# Reading a minibinder interface on a Vagococcus DUF3892 protein

The surface our binder covers is a short helix and its neighboring loops on a DUF3892 domain-containing protein from Vagococcus. It mixes hydrophobic side chains with polar and acidic ones. The binder, a helical miniprotein of 80 residues, meets it with its second and third helices.

Target sequence: MFERITAIRVRRSKQPVVDDIFEIRLANEEVQSTNYVIQSLELGVVYYFYNQSGSVIKVIARHPIYKNPYICSEENDGVSDELLVLPRF

Starting binder: MSRRRRRNLSRRERRELRRALRQIRRAKSRVKRKYRRQYEAAYRAGGPNSKAKAVAVVRAGWRYLSGLYGLERRIRRLLA

Modelled complex:
Amino acid sequence: MFERITAIRVRRSKQPVVDDIFEIRLANEEVQSTNYVIQSLELGVVYYFYNQSGSVIKVIARHPIYKNPYICSEENDGVSDELLVLPRF
Amino acid sequence: MSRRRRRNLSRRERRELRRALRQIRRAKSRVKRKYRRQYEAAYRAGGPNSKAKAVAVVRAGWRYLSGLYGLERRIRRLLA
Repeated sequence: MFERITAIRVRRSKQPVVDDIFEIRLANEEVQSTNYVIQSLELGVVYYFYNQSGSVIKVIARHPIYKNPYICSEENDGVSDELLVLPRF
Repeated sequence: MSRRRRRNLSRRERRELRRALRQIRRAKSRVKRKYRRQYEAAYRAGGPNSKAKAVAVVRAGWRYLSGLYGLERRIRRLLA
């Protein structure tokens, strides 16, 4: 099962990071909380988006030792996450 | 700060905690497989309630998984 993310909702911050994403919107206009997305990812639902180049980028869940779980791009290169470039809604 | 993080776990205690982590990881895999099968069945059944049933399966699976992730995190902190 594959779900395409088209937009994100991010908590207000001077420098938002992927931890600040709290909702996503799918191509079918469905809105899901980040908590639900994490639950679905752990059951094997595949989430993805198209980056600025048009490439398919998979979304994964991270479970850090000292912070709440969050979603991010599978191939995050450490400086910024292309998931944060998606339109806001 | 440093001394509190450097708990004096014995080698036996560390081995026991690593064994527990392996057991938790196996339990997570079993829970994921079980609820993924139920999710797929709810999705394939279709009908007016299929989405609501699929969401319910996700939430039910997470009730088990969230506890296992919490315990895993606690053990990893002890071993850090």

Every structure and outcome here is a model's prediction, with no experiment behind it. Each candidate makes one or more substitutions in the binder and is compared with the best design so far.

## Candidate 1: K32F

A basic question first: what does K32F do to predicted affinity for the target?

Result: It reduces it. On the binder's second helix, K32 rests against target E42 and forms a salt bridge with it. With phenylalanine, the model cannot place the binder confidently. A likely reason is that a neutral ring cannot pair with the acid. Lysine stays.

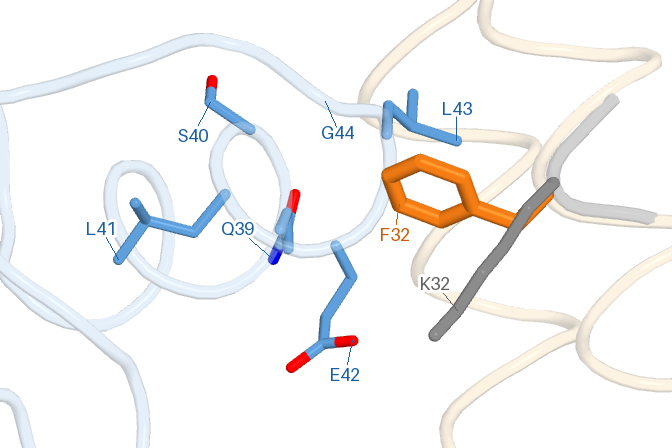
K32F laid onto the earlier pose near target Q39, E42 and L43, with the old side chain gray, the new one orange and target residues blue. Throughout, dashed lines are the polar contacts of just the one model drawn; only those that persist from model to model count as bonds in the text.

## Candidate 2: G61Y

Is predicted binding preserved, improved or reduced following G61Y?

Result: Greatly improved. Glycine on the third helix makes no lasting contact, whereas tyrosine lies against target Q39 and L43 and hydrogen-bonds to E42. A ring tipped with a hydroxyl seems well suited to this partly greasy, partly acidic patch.

The binder also moves. Its R36 and Y39 gain contact with target L43, and Y39 bonds to the backbone of target M1, while the salt bridges from binder K32 and K51 to target E42 and E30 disappear. We carry G61Y forward.

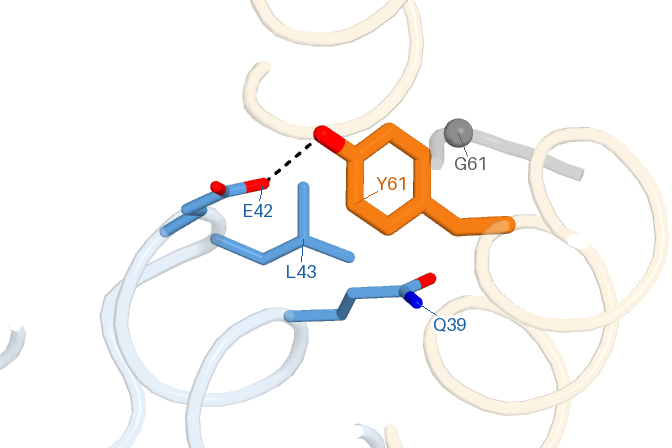
G61Y beside target Q39, E42 and L43.

## Candidate 3: Y61D

How would you classify predicted binding after Y61D: increased, decreased or unchanged?

Result: Sharply decreased. The model no longer settles on a pose. Aspartate is probably too short to cover target Q39 and L43, and it brings a negative charge toward E42, where tyrosine offers a hydrogen bond. We keep tyrosine.

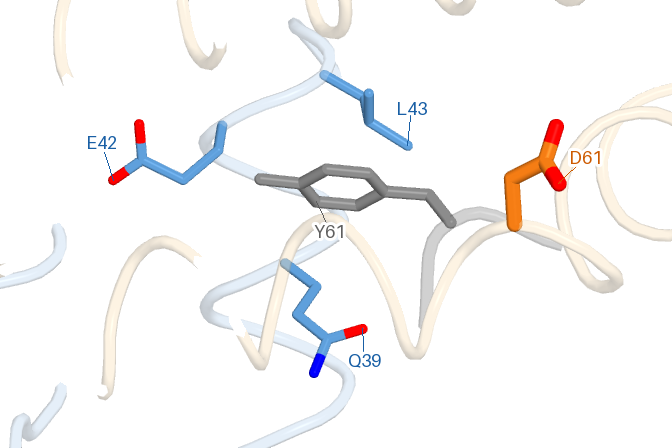
Y61D with target Q39, E42 and L43.

## Candidate 4: R36S

What does R36S do to the modelled affinity?

Result: It reduces it greatly. From the second helix, binder R36 hydrogen-bonds to the backbone of target E42 and leans on L43. With serine, no reliable pose emerges, presumably because so short a side chain can do neither job. Arginine remains.

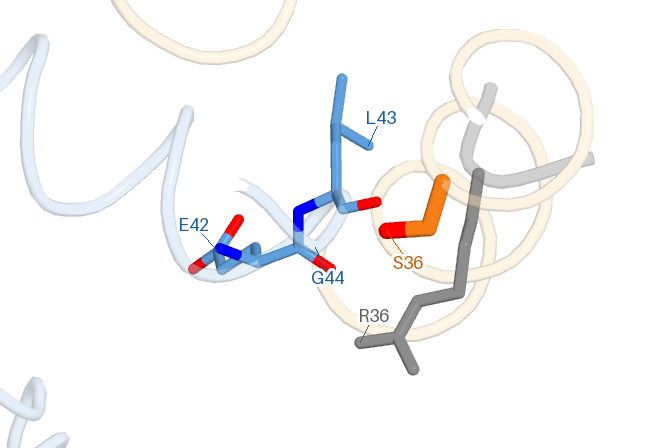
R36S laid onto the earlier pose, near target E42, L43 and G44.

## Candidate 5: R73F

Following R73F, is computed binding preserved, improved or reduced?

Result: Reduced. Late in the third helix, binder R73 now rests on target N68, which phenylalanine only grazes. Binder R76 also loses its hydrogen bond to the backbone of target I65 and its contact with Y66. This loop seems to prefer a flexible, polar neighbor, and we keep arginine.

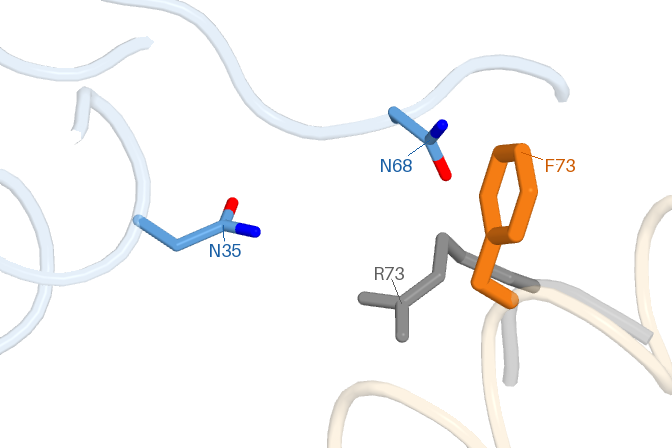
R73F with target N35 and N68.

## Candidate 6: Y39F, Y61W and L79M

Would you class predicted binding as increased, decreased or unchanged by Y39F, Y61W and L79M together?

Result: Greatly decreased, with no trustworthy pose. Binder Y39 normally bonds to the backbone of target M1 and touches M1, L43, G44 and V45, while binder Y61 bonds to target E42. Both tyrosine hydroxyls go, which may explain the loss. Binder L79 only brushes target Y66 to begin with, but we cannot apportion blame, and all three substitutions are dropped.

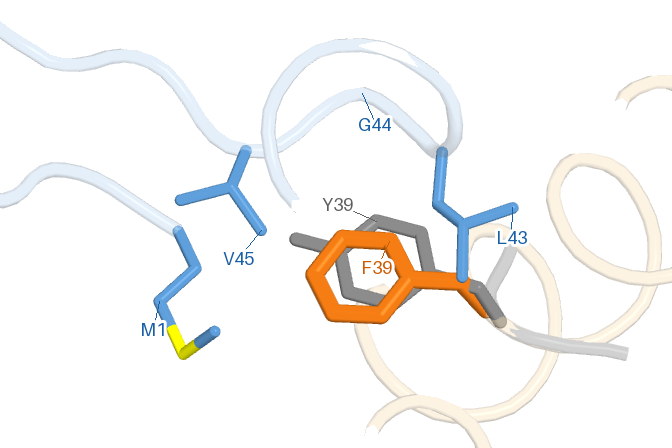
Y39F laid onto the earlier pose, with target M1, L43, G44 and V45.

## Candidate 7: W62L

What happens to predicted affinity with W62L?

Result: It falls steeply. Binder W62, on the third helix, lies against target Y36 and Q39, and with leucine the binder's placement becomes uncertain. Leucine is hydrophobic too, so what is missing may be the flat aromatic face. We set it aside.

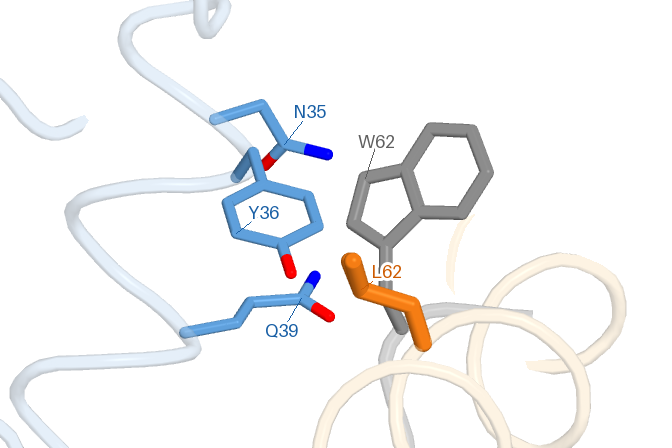
W62L beside target N35, Y36 and Q39.

## Candidate 8: S29E

Does S29E preserve, improve or reduce predicted binding?

Result: It improves it. Neither serine nor glutamate at this second-helix position holds a contact with the target, and binder R73 even loses touch with target N68. The contacts do not explain the gain, though glutamate might steady a helix crowded with positive charges. We carry S29E forward.

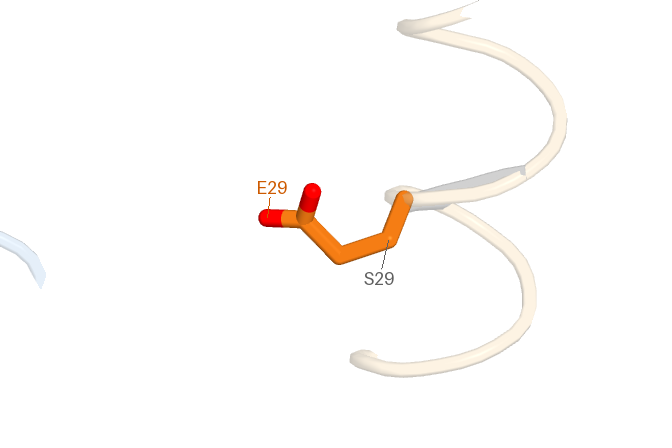
S29E, with no target residue close enough to draw.

## Candidate 9: L21F, R59D and L65Q

Increased, decreased or unchanged: where does computed binding fall after L21F, R59D and L65Q?

Result: Increased. On the third helix, D59 hydrogen-bonds to target Y36, which arginine only leaned on, and Q65 settles against target Q39, which leucine hardly reached. On the second, L21 rests on target Y66, but F21 merely skims I65 and Y66.

Elsewhere, binder W62 gains target N35 and binder R73 regains N68, while binder R18 and R76 give up some loop contacts. Better polar matching is a plausible reason for the gain, but no substitution is tested alone. All three go forward.

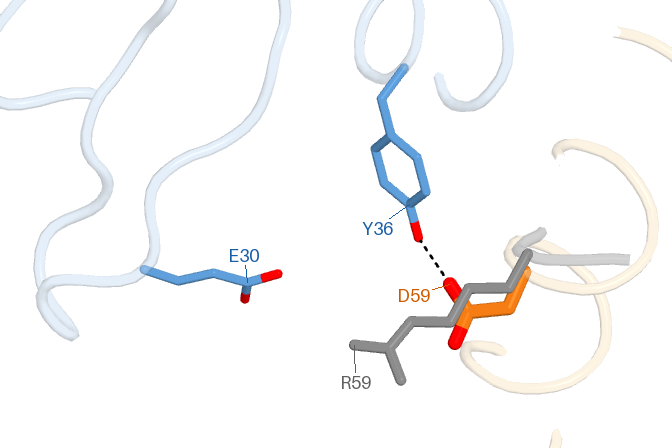
R59D with target E30 and Y36.

## Candidate 10: Y64A

What does Y64A do to the expected affinity?

Result: It reduces it. Neither residue at this third-helix position keeps a contact with the target, so the interface offers no explanation. Tyrosine may help support the binder's own fold, and it stays.

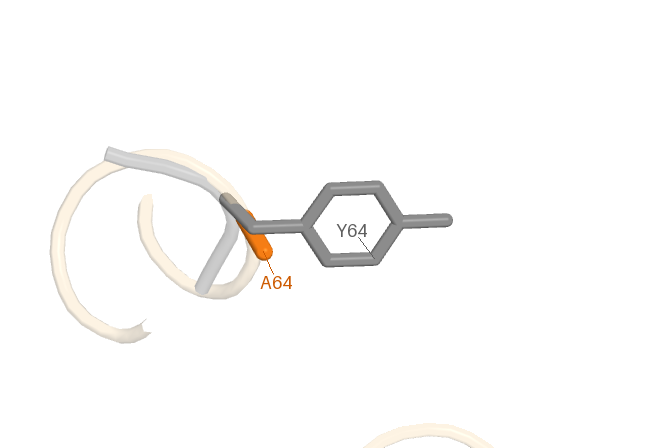
Y64A, with no target residue near enough to show.

## Candidate 11: K32R

Is modelled binding preserved, improved or reduced following K32R?

Result: Greatly reduced. Lysine and arginine both rest on target E42, and both are positive. Arginine has a broader tip, but nothing in the contacts accounts for so large a drop. We keep lysine.

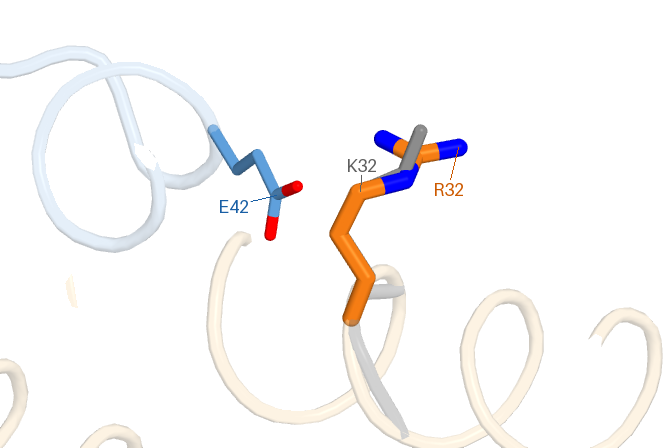
K32R beside target E42.

## Candidate 12: W62F

How do you classify the effect of W62F on predicted binding: increased, decreased or unchanged?

Result: Increased. Phenylalanine covers the same target residues as tryptophan: N35, Y36 and Q39. Given the earlier result with leucine, we can infer that an aromatic face matters here, and the smaller ring may simply fit more comfortably. W62F goes forward.

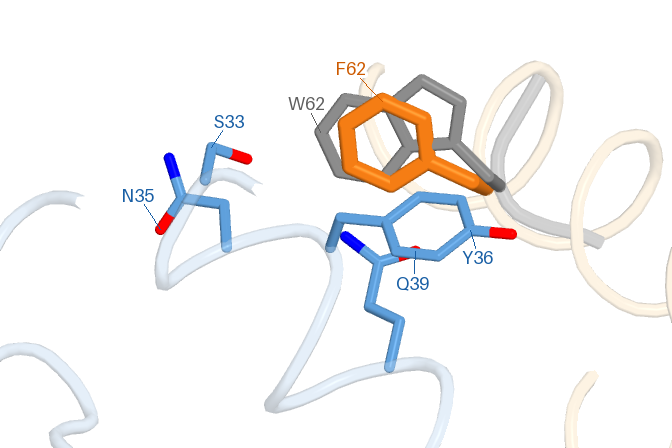
W62F with target S33, N35, Y36 and Q39.

## Candidate 13: K32R

With F62 in the binder, what does K32R do to predicted affinity?

Result: It leaves it about the same. Either side chain again rests on target E42. The contacts do not show why the earlier penalty vanishes, so the effect may depend on the surrounding design or reflect variability in the prediction. Lysine stays.

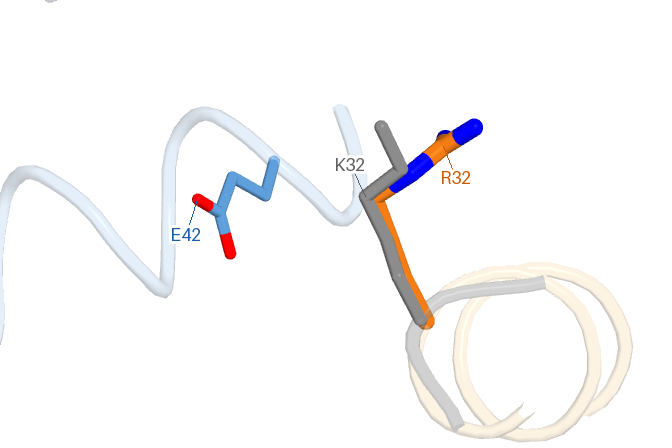
K32R next to target E42.

## Candidate 14: F62G

Is predicted binding preserved, improved or reduced by F62G?

Result: Greatly reduced. Where the ring covers target N35, Y36 and Q39, glycine scarcely reaches Q39, and it may also loosen the helix. The binder slides, and its Y39 loses the bond to the backbone of target M1 along with contact with L43 and G44. New contacts, including a salt bridge from binder K51 to target E30, evidently do not compensate. We keep F62.

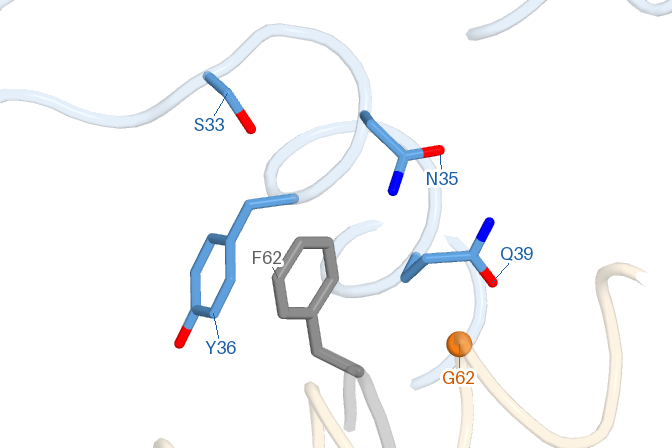
F62G with target S33, N35, Y36 and Q39.

## Candidate 15: V55T, D59Q and F62G

Would you call computed binding increased, decreased or unchanged after V55T, D59Q and F62G?

Result: Sharply decreased. On the third helix, position 55 trades target M1 for Y36, and Q59 touches target Y36 without aspartate's hydrogen bond. The ring at 62 is gone, and the binder slides much as before. F62G alone produces a large predicted loss, so we learn little about its companions. None is kept.

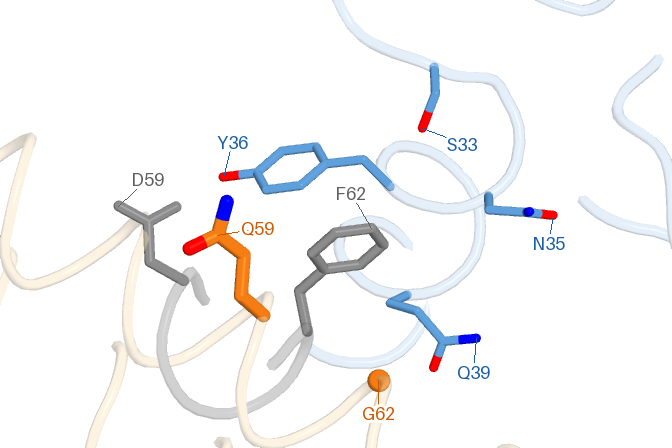
F62G and D59Q near target S33, N35, Y36 and Q39.

## Candidate 16: K32R, A54Q and F62G

What do K32R, A54Q and F62G together do to predicted affinity?

Result: They reduce it greatly. In a shifted pose, binder R32 gains a hydrogen bond to the backbone of target E42, but binder R36 loses its own. Binder Q54 only brushes target Y36, G62 hardly meets target Q39, and binder Y39 loses its bond to target M1. The missing ring could account for the drop, and we discard the set.

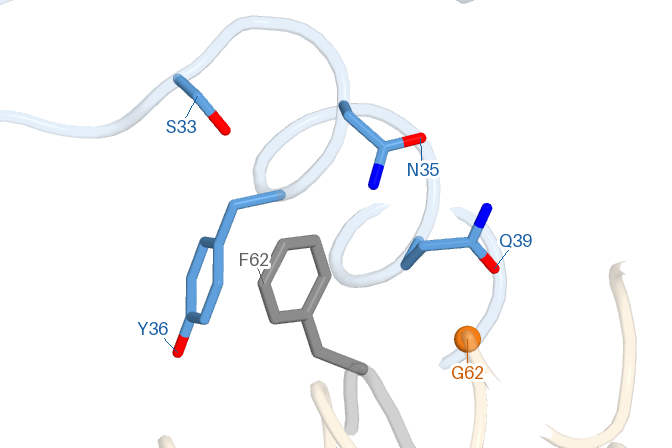
F62G beside target S33, N35, Y36 and Q39.

## Candidate 17: A54Q

Does A54Q on its own preserve, improve or reduce modelled binding?

Result: It reduces it greatly. Alanine on the third helix has no lasting target contact, and glutamine just grazes target Y36. Yet the binder moves: K51 leaves target M1 for E30, and Y39 loses target M1's backbone and G44. The longer side chain may be hard to accommodate in the earlier pose. Alanine stays.

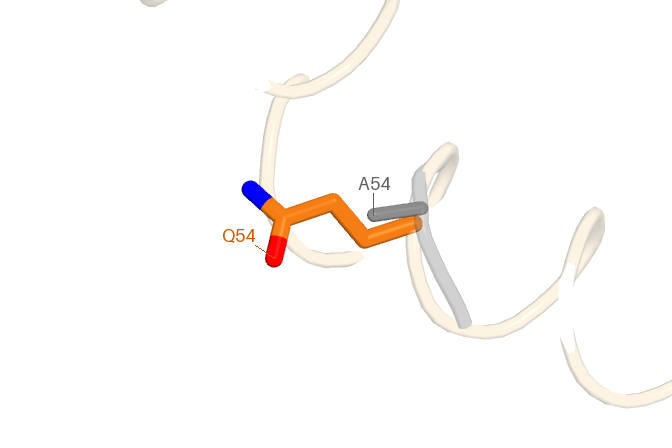
A54Q, with the old binder laid onto the new pose and no target residue close enough to draw.

## Candidate 18: K32R, V55T and F62G

How should we classify predicted binding after K32R, V55T and F62G: increased, decreased or unchanged?

Result: Greatly decreased. Binder R32 again takes over R36's bond to the backbone of target E42, and T55 meets target Y36 in place of M1. With G62 barely reaching target Q39, the pose shifts and binder Y39 releases target L43 and the M1 backbone. The other substitutions do not appear to make up for the ring, and none goes forward.

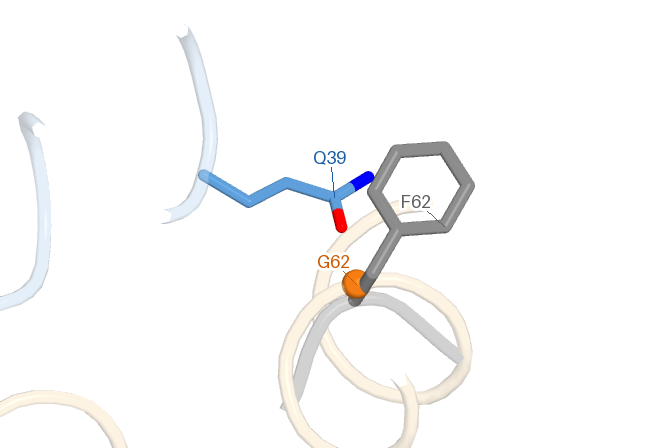
F62G near target Q39, with the old binder laid onto the new pose.

## Candidate 19: Y39L, E40I and F62G

What do Y39L, E40I and F62G do to the computed affinity?

Result: They reduce it. On the second helix, L39 keeps target M1 and L43 but loses G44, V45 and tyrosine's hydrogen bond. I40 reaches target M1, where glutamate has no steady contact, while G62 only skims target Q39.

In the shifted pose, binder Y43 gains target V45 and a hydrogen bond to E3, while binder K51 and V55 leave target M1. The drop is milder than with F62G alone, perhaps through these new contacts, but neither companion can be credited separately. We keep none of them.

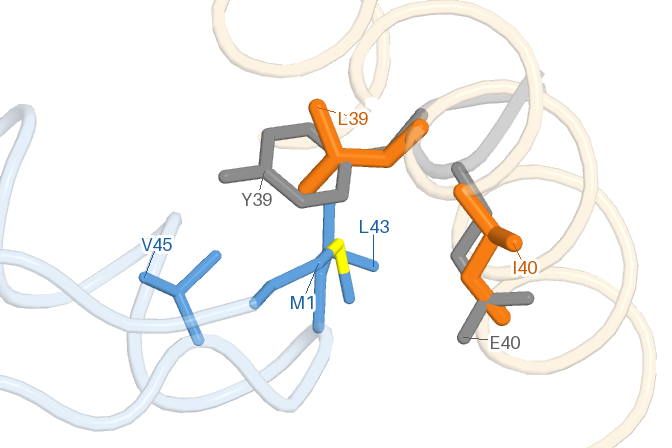
Y39L and E40I with target M1, L43 and V45, the old binder laid onto the new pose.

## What this target wants from a binder

The best design overall is candidate 12, carrying L21F, S29E, R59D, G61Y, W62F and L65Q. It has a confidently modelled interface and is predicted to bind far better than the starting design.

Final binder: MSRRRRRNLSRRERRELRRAFRQIRRAKERVKRKYRRQYEAAYRAGGPNSKAKAVAVVDAYFRYQSGLYGLERRIRRLLA

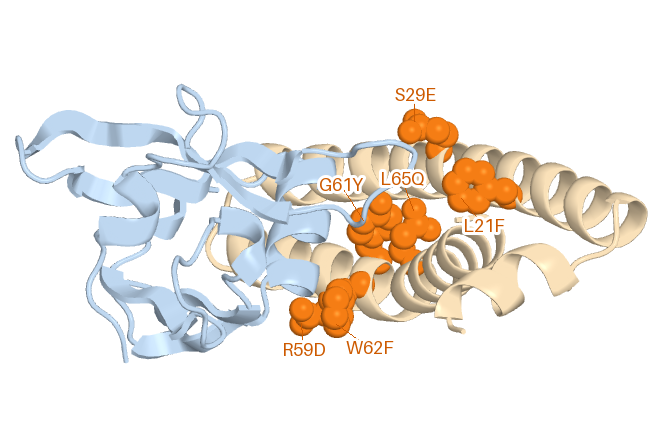
The final complex, with the target pale blue, the binder pale orange and side chains that differ from the start as orange spheres.

The predictions favor two aromatic residues on the binder's third helix: tyrosine at 61, covering target Q39 and L43 while bonding to E42, and phenylalanine at 62, over target N35, Y36 and Q39. Around them, binder D59 bonds to target Y36 and binder Q65 meets target Q39, though these are supported only as a group with F21. Farther along, long, polar R73 and R76 engage the target loop from I65 to N68.

On the second helix, the predictions favor lysine at 32 beside target E42, and arginine at 36 to reach that residue's backbone. Binder Y39 links target M1 to L43, G44 and V45, and its bond to M1 is repeatedly lost in less favorable poses, although it is never substituted alone. Binder E29, A54 and Y64 are also preferred over the alternatives tried, despite making no steady target contact.

The models argue against an acid at binder position 61, leucine or glycine at 62, serine at 36, glutamine at 54, and phenylalanine at 32 or 73. They also suggest that regaining a salt bridge to target E30 is a poor trade when it loosens the binder's hold around target M1 and L43.